The target was a bacterial helix-turn-helix domain-containing protein, with this sequence: MAPRFLTLADVTEELNISAAQAYALVRSGDLPAIQVGGRGQWRVEATELEGYIQRLYQQTRTRIDAGDFEG

The starting design was a 90-residue minibinder: SDAELQKAMDEFFEALDEGKSKAVIRAARKRLLKELAKSKNITVKRDGNVFTLEVTIGDIVFHMRLVRHPKEPDYLKVDILGFKPAPKNQ

This is the structural model for those sequences.
Amino acid sequence: MAPRFLTLADVTEELNISAAQAYALVRSGDLPAIQVGGRGQWRVEATELEGYIQRLYQQTRTRIDAGDFEG
Amino acid sequence: SDAELQKAMDEFFEALDEGKSKAVIRAARKRLLKELAKSKNITVKRDGNVFTLEVTIGDIVFHMRLVRHPKEPDYLKVDILGFKPAPKNQ
């Protein structure tokens, strides 16, 4: 049963990244998110995470096509 | 070490977003600030009570901001504004 809104912990597991990186993604706006509660805790809608993943696929495809990688 | 700094960063931001008690968050912040003070891979720009840091851990540069509260000097608010790949030294 997948929730509509994910925590940052969920994002770290889905993307296999660190907690600091997940925080930075939402804080920078690269991964659209909302803040809820009195402490301003981050929540990421599952559809926004999917959209972010699709953008990473496109960016990666572009880098491959341009040969833009460390060799 | 980079591993100790990474762990301290992760623990602090996890505690913050999980809404842990103020005591737990304060302890995690103190450990993070201690590790930042020990790190050799940091560039710092200071403007009054605002410290802007680029912190390199492995292949990643974190753009961090620390803010000293003028009326509570033992408190440094800690934030990460983004990250970028570390430059290759080649």

The site centred on a helical stretch of the target from Ala19 to Ser28, flanked by Leu8, Ala9 and the segment from Arg39 to Trp42. The binder met it with its first helix, the following loop and two strands. All structures and effects here came from comparing computed interfaces, and none was measured.

The first round made p.Ile25Leu, p.Gly82Lys and p.Phe83His in the binder, which together produced tighter predicted binding than the start. On the fourth strand, His83 lay against the target's Gln21, Ala24 and Leu25, as phenylalanine had. The other two positions stayed peripheral, and the binder's Leu81 eased away from the target's Arg27. A more polar ring may suit a patch containing glutamine, but the contacts offered no clear explanation. All three changes were carried forward.

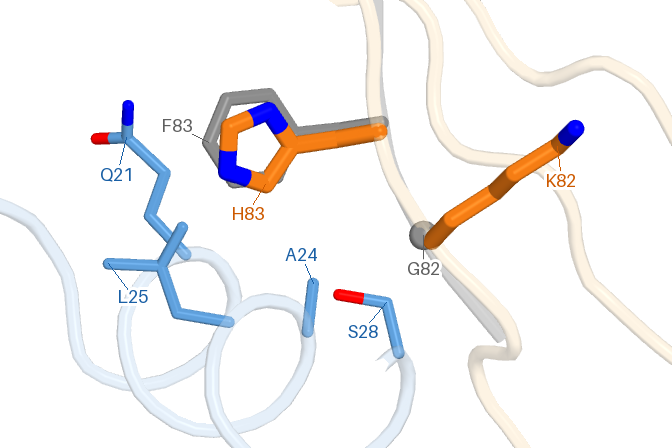
Binder changes p.Phe83His and p.Gly82Lys beside target Gln21, Ala24, Leu25 and Ser28, with old side chains gray, new ones orange and target residues blue. Throughout, dashed lines are the polar contacts of just the one model drawn; only those that persist from model to model count as bonds in the text.

In the presence of p.Asp17Val, p.Asp79Met and p.Lys82Trp, predicted binding appeared greatly diminished against the best design so far, and the binder could not be placed reliably. Asp17, in the first helix, had touched the target's Leu8 and hydrogen-bonded with Gln41 and Trp42. Asp79, on the fourth strand, had made a hydrogen bond to the target's Tyr23 and a salt bridge with Arg27. Methionine can replace neither of Asp79's bonds, one plausible cause.

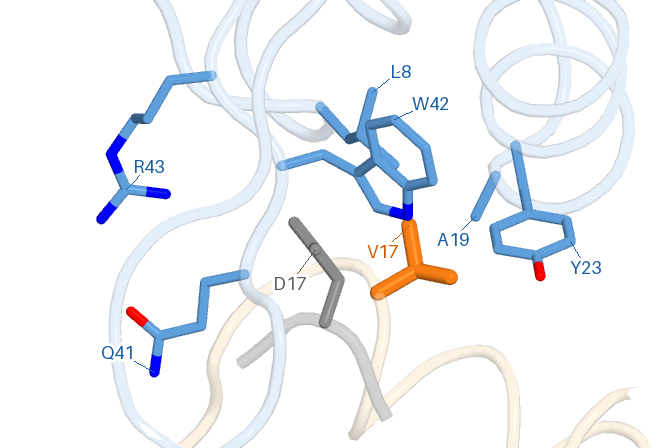
Binder change p.Asp17Val among target Leu8, Tyr23, Gln41, Trp42 and Arg43.

Per the model, p.Met9Trp, p.Phe13Leu and p.Asp59His probably lowered affinity sharply, leaving no dependable arrangement. In the first helix, Met9 had rested on the target's Ala20 and Phe13 on its Tyr23, while loop residue 59 had no lasting contact. Tryptophan may have crowded the alanine, or leucine may have covered the tyrosine less well than an aromatic ring.

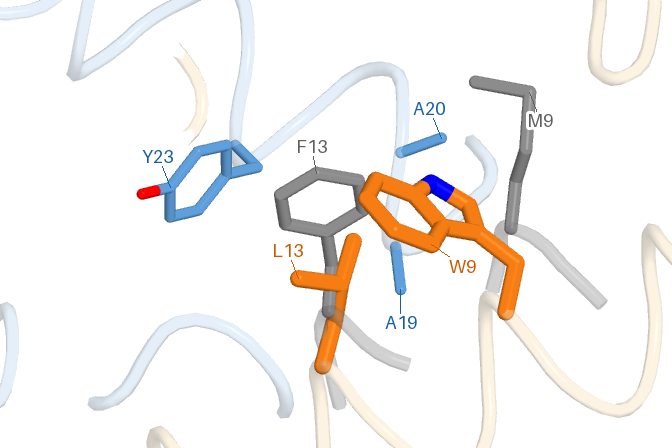
Binder changes p.Phe13Leu and p.Met9Trp near target Ala19, Ala20 and Tyr23.

With p.Asp10Glu, p.Phe13Leu and p.Glu14Ser introduced, predicted affinity fell steeply, and the complex was again uncertain. The binder's Asp10 had hydrogen-bonded to the backbone of target Ala19 and Ala20, and Glu14 had leaned on Ala19. Aspartate is well suited to capping exposed amides at the start of a helix, and glutamate's extra carbon could spoil that geometry. Phe13 was also replaced, however, so the cause stayed open.

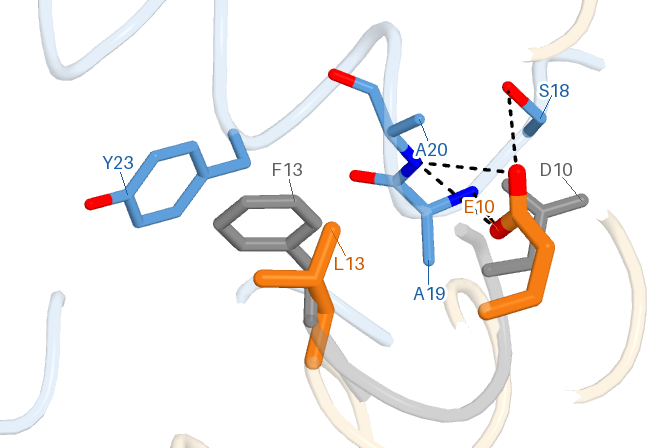
Binder changes p.Asp10Glu and p.Phe13Leu near target Ser18, Ala19, Ala20 and Tyr23.

The next round, p.Ile60Met, p.Leu81Gln and p.Lys88Arg, produced much looser predicted binding than the best design so far. The binder shifted, and position 60, on the third strand, left the target's Gln21 to graze Leu25, Asp30 and Tyr52. Positions 81 and 88 lost their faint contacts, Met9 and Asp10 lost their hold on target Ala20, and Glu14 left Ala19. New contacts from the binder's Phe13 and Val55 apparently did not compensate.

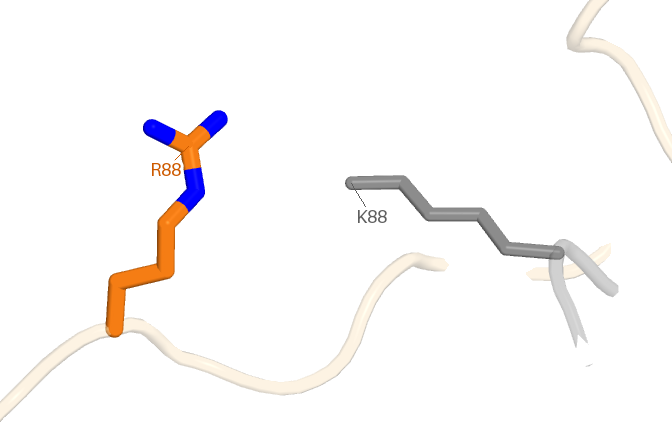
Binder change p.Lys88Arg, with the old binder laid onto the new pose and no target residue close enough to draw.

In the presence of p.Glu18Thr, p.Gly19Trp, p.Lys20Glu and p.His83Ser, modelled binding appeared far weaker, with no trustworthy placement. Binder loop residues 19 and 20 had both hydrogen-bonded to the target's Arg39 through their backbones. Glycine permits turns that tryptophan resists, so the loop may have been distorted. Serine at 83 would also cover less of the target helix than a ring.

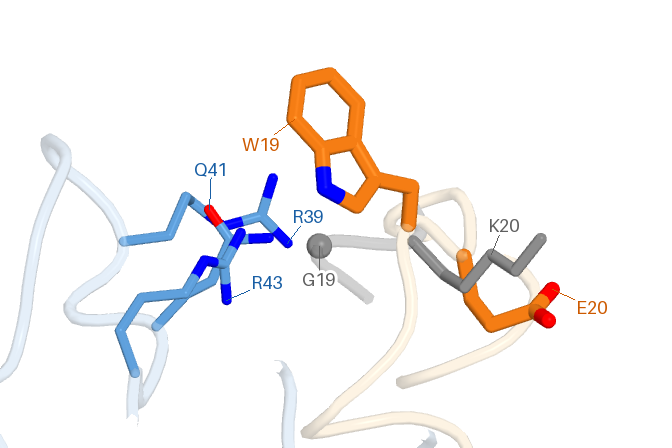
Binder changes p.Gly19Trp and p.Lys20Glu, laid onto the earlier pose, near target Arg39, Gln41 and Arg43.

According to the model, p.Gln6Ser, p.Asp17Leu and p.Leu25Gln probably reduced affinity. Binder Leu17 reached the target's Leu8, Ala19, Tyr23 and Trp42, with a backbone bond to Trp42, while positions 6 and 25 lost marginal contacts. But the binder moved, pulling Met9 off target Ala20 and Asp10 off Ala19. The leucine may have won local contact at the expense of the helix's seating.

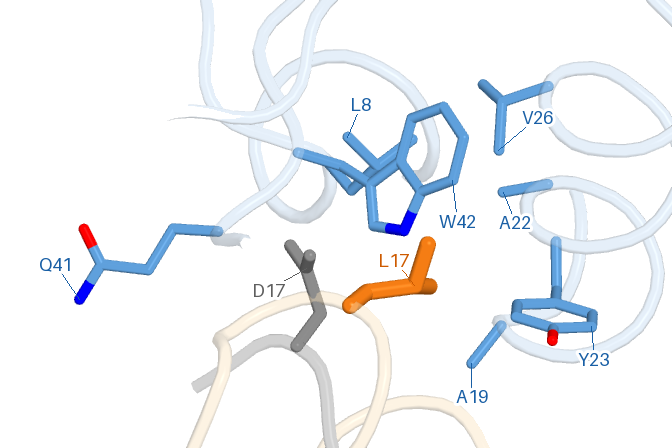
Binder change p.Asp17Leu among target Leu8, Ala19, Tyr23, Gln41 and Trp42.

Once p.Asp10Phe, p.Phe62Leu and p.Leu81Pro were introduced, computed affinity dropped a long way, and no convincing complex emerged. Phenylalanine at 10 cannot accept the target's backbone hydrogen bonds. Phe62, on the third strand, had covered target Ala20 and Gln21, and proline at 81 could disrupt the fourth strand. Any of the three might have been responsible.

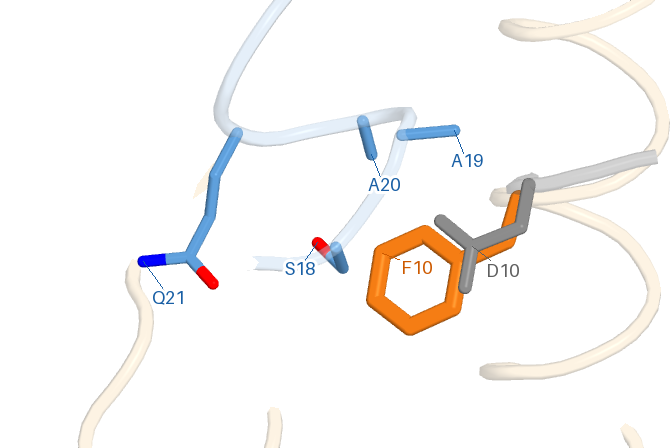
Binder change p.Asp10Phe, laid onto the earlier pose, beside target Ser18, Ala19, Ala20 and Gln21.

Compared with the best design so far, p.Gln6Lys, p.Lys20Arg and p.Asp79Arg gave far looser predicted binding and an unresolved placement. Gln6 had only brushed the target's Ser18, and Lys20 had bonded through its backbone. The charge reversal at 79 was the likeliest culprit, since it replaced a salt bridge partner with a positive charge facing the target's Arg27, already close to the binder's Arg65.

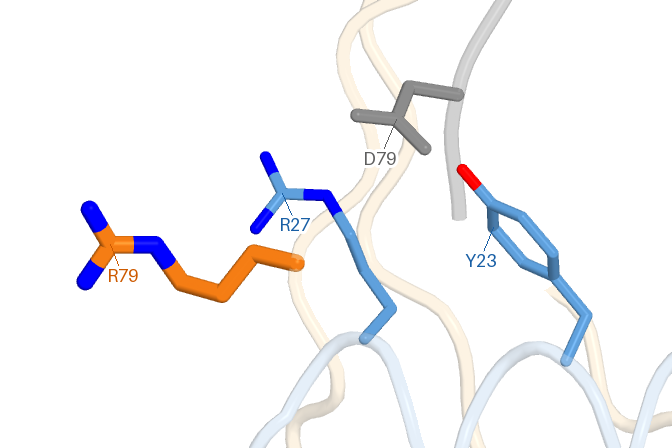
Binder change p.Asp79Arg, laid onto the earlier pose, beside target Tyr23 and Arg27.

With p.Glu14Leu, p.Lys20Ala, p.Val44Ala and p.Arg46Gln present, predicted binding appeared enhanced. Glu14 had touched only the target's Ala19, whereas Leu14 spanned Ala9 and Ala19, a nonpolar surface that plausibly prefers a hydrocarbon to a carboxylate. The binder's Ala20 kept the backbone bond to target Arg39, and Asp17 gained a bond to the backbone of Leu8. Positions 44 and 46, on the first strand, stayed outside the interface. All four changes were kept.

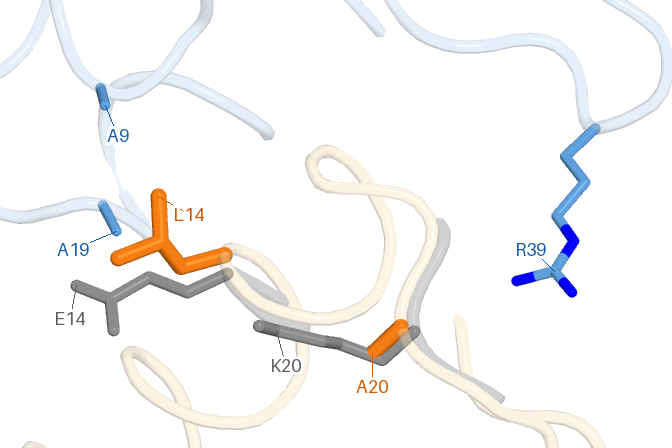
Binder changes p.Glu14Leu and p.Lys20Ala near target Ala9, Ala19 and Arg39.

By the model's estimate, p.Asp17Ala, p.Met64Phe, p.Tyr75Asp and p.Lys82Ser probably lowered affinity from that new level. Ala17 touched the target's Leu8 and Trp42 and bonded to Trp42 through its backbone, but lacked aspartate's bond to Leu8 and salt bridge with Arg43. The binder's Glu18 took up that bridge, and Ser82 lost a light touch on target Ser28. Positions 64 and 75 lay off the interface but might have affected the fold, so the loss could not be pinned on alanine.

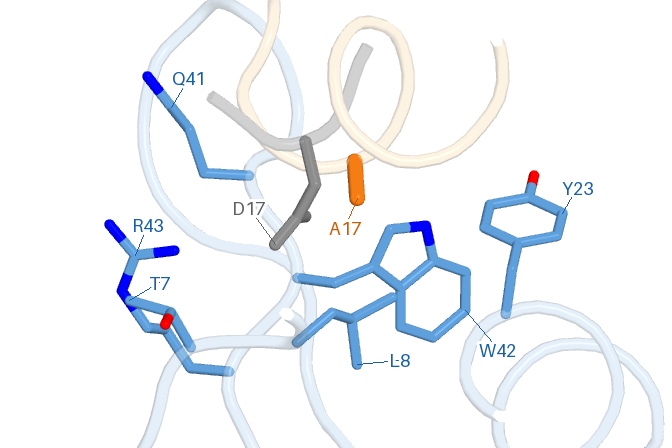
Binder change p.Asp17Ala among target Leu8, Tyr23, Gln41, Trp42 and Arg43.

With p.Asp10Ala, p.Leu16Ile and p.Ser21Lys in place, predicted affinity fell heavily, and the binder's position became doubtful. Its Leu16 and Ser21 had merely skimmed the target's Gln41 and Arg39, respectively. Alanine at 10 removed the carboxylate bonded to the target backbone. Glutamate, phenylalanine and alanine there had now all accompanied large losses, suggesting that both length and chemistry mattered.

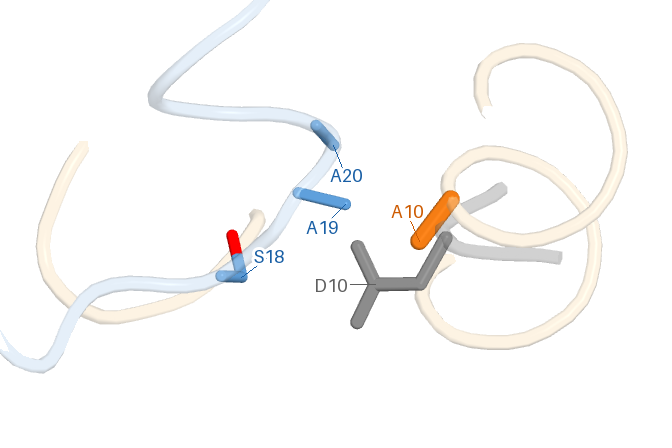
Binder change p.Asp10Ala, laid onto the earlier pose, beside target Ser18, Ala19 and Ala20.

The combination of p.Ala20Gly, p.Ser21Phe and p.Phe62Trp produced much weaker predicted binding than the best design so far, without a credible docking position. The first two altered the loop beside the target's Arg39. The third enlarged the ring lying over target Ala20 and Gln21. With leucine there also part of a large loss, phenylalanine may have been the size that fitted.

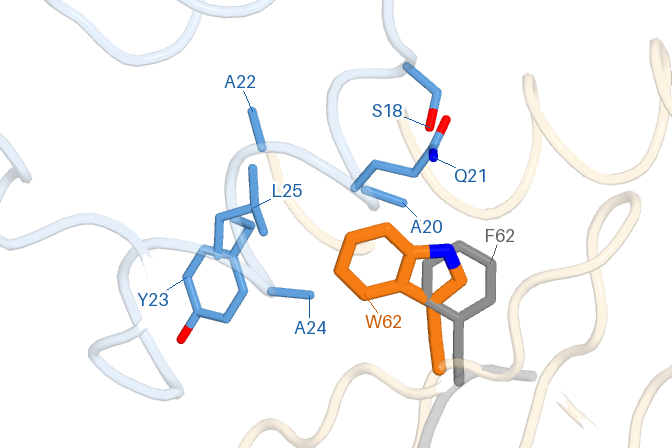
Binder change p.Phe62Trp, laid onto the earlier pose, near target Ala20, Gln21, Ala24 and Leu25.

In the presence of p.Asp17Glu, p.Arg65Lys and p.His83Tyr, modelled binding appeared diminished. Glu17 kept the bond to target Trp42 and the bridge to Arg43, but lost the hydrogen bonds to Leu8 and Gln41, and the binder's Leu14 slipped off Ala9. The longer acid may have fitted this corner poorly. Lys65 withdrew from the target's Arg27 and Tyr83 added contact with Gln21, yet the set still lost ground.

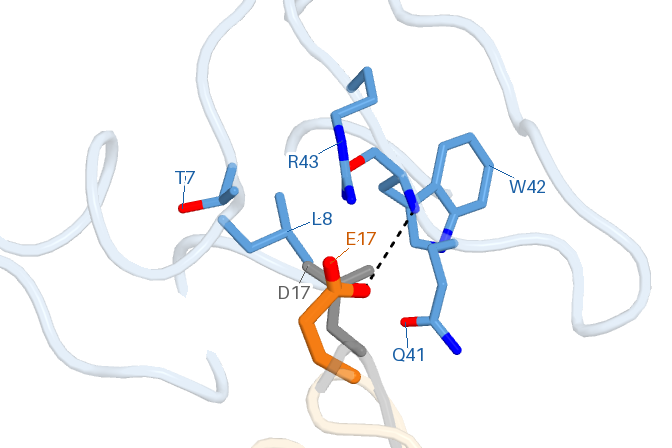
Binder change p.Asp17Glu among target Thr7, Leu8, Gln41, Trp42 and Arg43.

Per the model, p.Leu16Lys, p.Asp17Gly and p.Asp47Lys probably boosted affinity. Gly17 gave up aspartate's side-chain contacts, leaving a backbone-to-backbone bond with the target's Trp42. Lys16 lay against target Tyr23, where leucine had only grazed Gln41, and Leu14 extended to Leu8. The binder's Ala20 lost its bond to Arg39, and position 47 remained remote. Removing the side chain at 17 may have let the helix settle closer, with lysine's long stem covering the tyrosine ring, although neither change was tested alone. All three were carried forward.

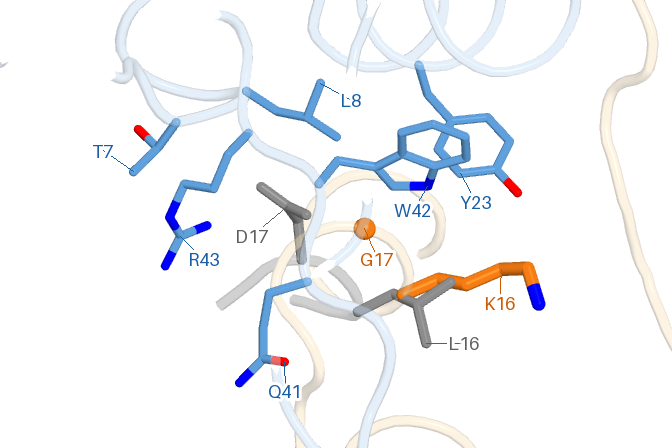
Binder changes p.Asp17Gly and p.Leu16Lys near target Leu8, Tyr23, Gln41, Trp42 and Arg43.

With p.Gln6Val, p.Ala20Gly, p.Leu81Met and p.His83Trp introduced, predicted affinity declined. Trp83 touched the target's Gln21 and bonded to its backbone, retaining Leu25 but losing Ala24. The binder's Asp79 lay less closely against target Tyr23, while Phe13 gained Ala20. Val6 lost a faint contact, and positions 20 and 81 stayed marginal. The larger ring may have nudged the strand out of place.

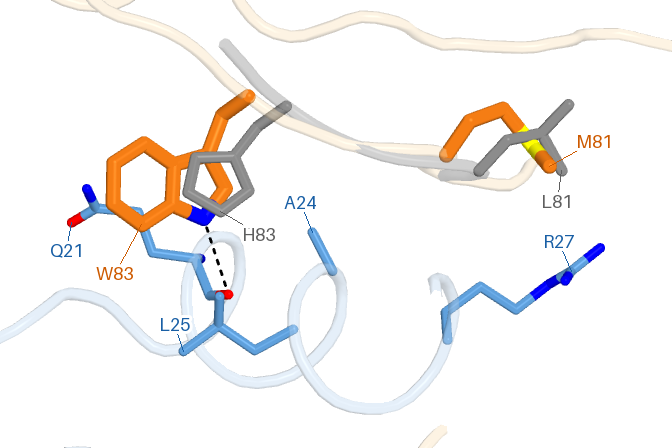
Binder changes p.His83Trp and p.Leu81Met near target Gln21, Ala24, Leu25 and Arg27.

The best design overall therefore combined rounds one, ten and fifteen. It had a confidently modelled interface and was predicted to bind far better than the start.

Its sequence was: SDAELQKAMDEFFLAKGEGASKAVLRAARKRLLKELAKSKNITAKQKGNVFTLEVTIGDIVFHMRLVRHPKEPDYLKVDILKHKPAPKNQ

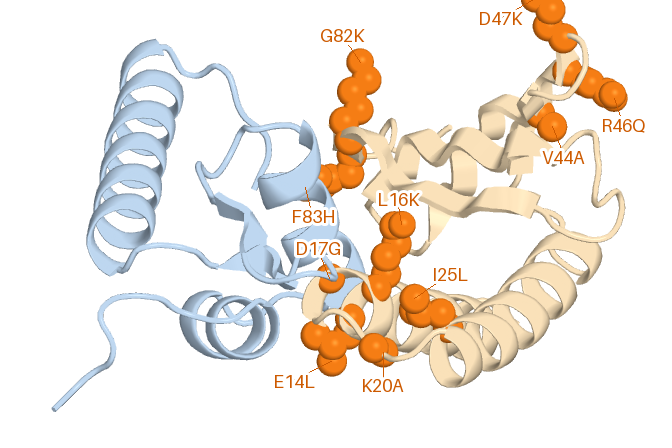
The whole final complex, with the target pale blue, the binder pale orange and side chains that differ from the start as orange spheres.

So what did this target want? With the caution that changes always came in groups, the predictions favored two short acids on the binder: Asp10 against the backbone of target Ala19 and Ala20, and Asp79 against Tyr23 and Arg27. Around them they favored close nonpolar cover of the target helix from Met9, Phe13, Ile60, Phe62 and Ile80, with a compact histidine at 83 over Ala24 and Leu25.

Along the binder's first helix, they favored leucine at 14 across the target's Leu8, Ala9 and Ala19, lysine at 16 beside Tyr23, and glycine at 17 bonded to the Trp42 backbone. At the edges of the final model, binder Glu18 bonded to target Leu8, Gly19 to Arg39, and Lys88 to Glu70. The predictions argued against replacing either anchoring aspartate, resizing the phenylalanines, or adding bulk at 17, 19 or 83.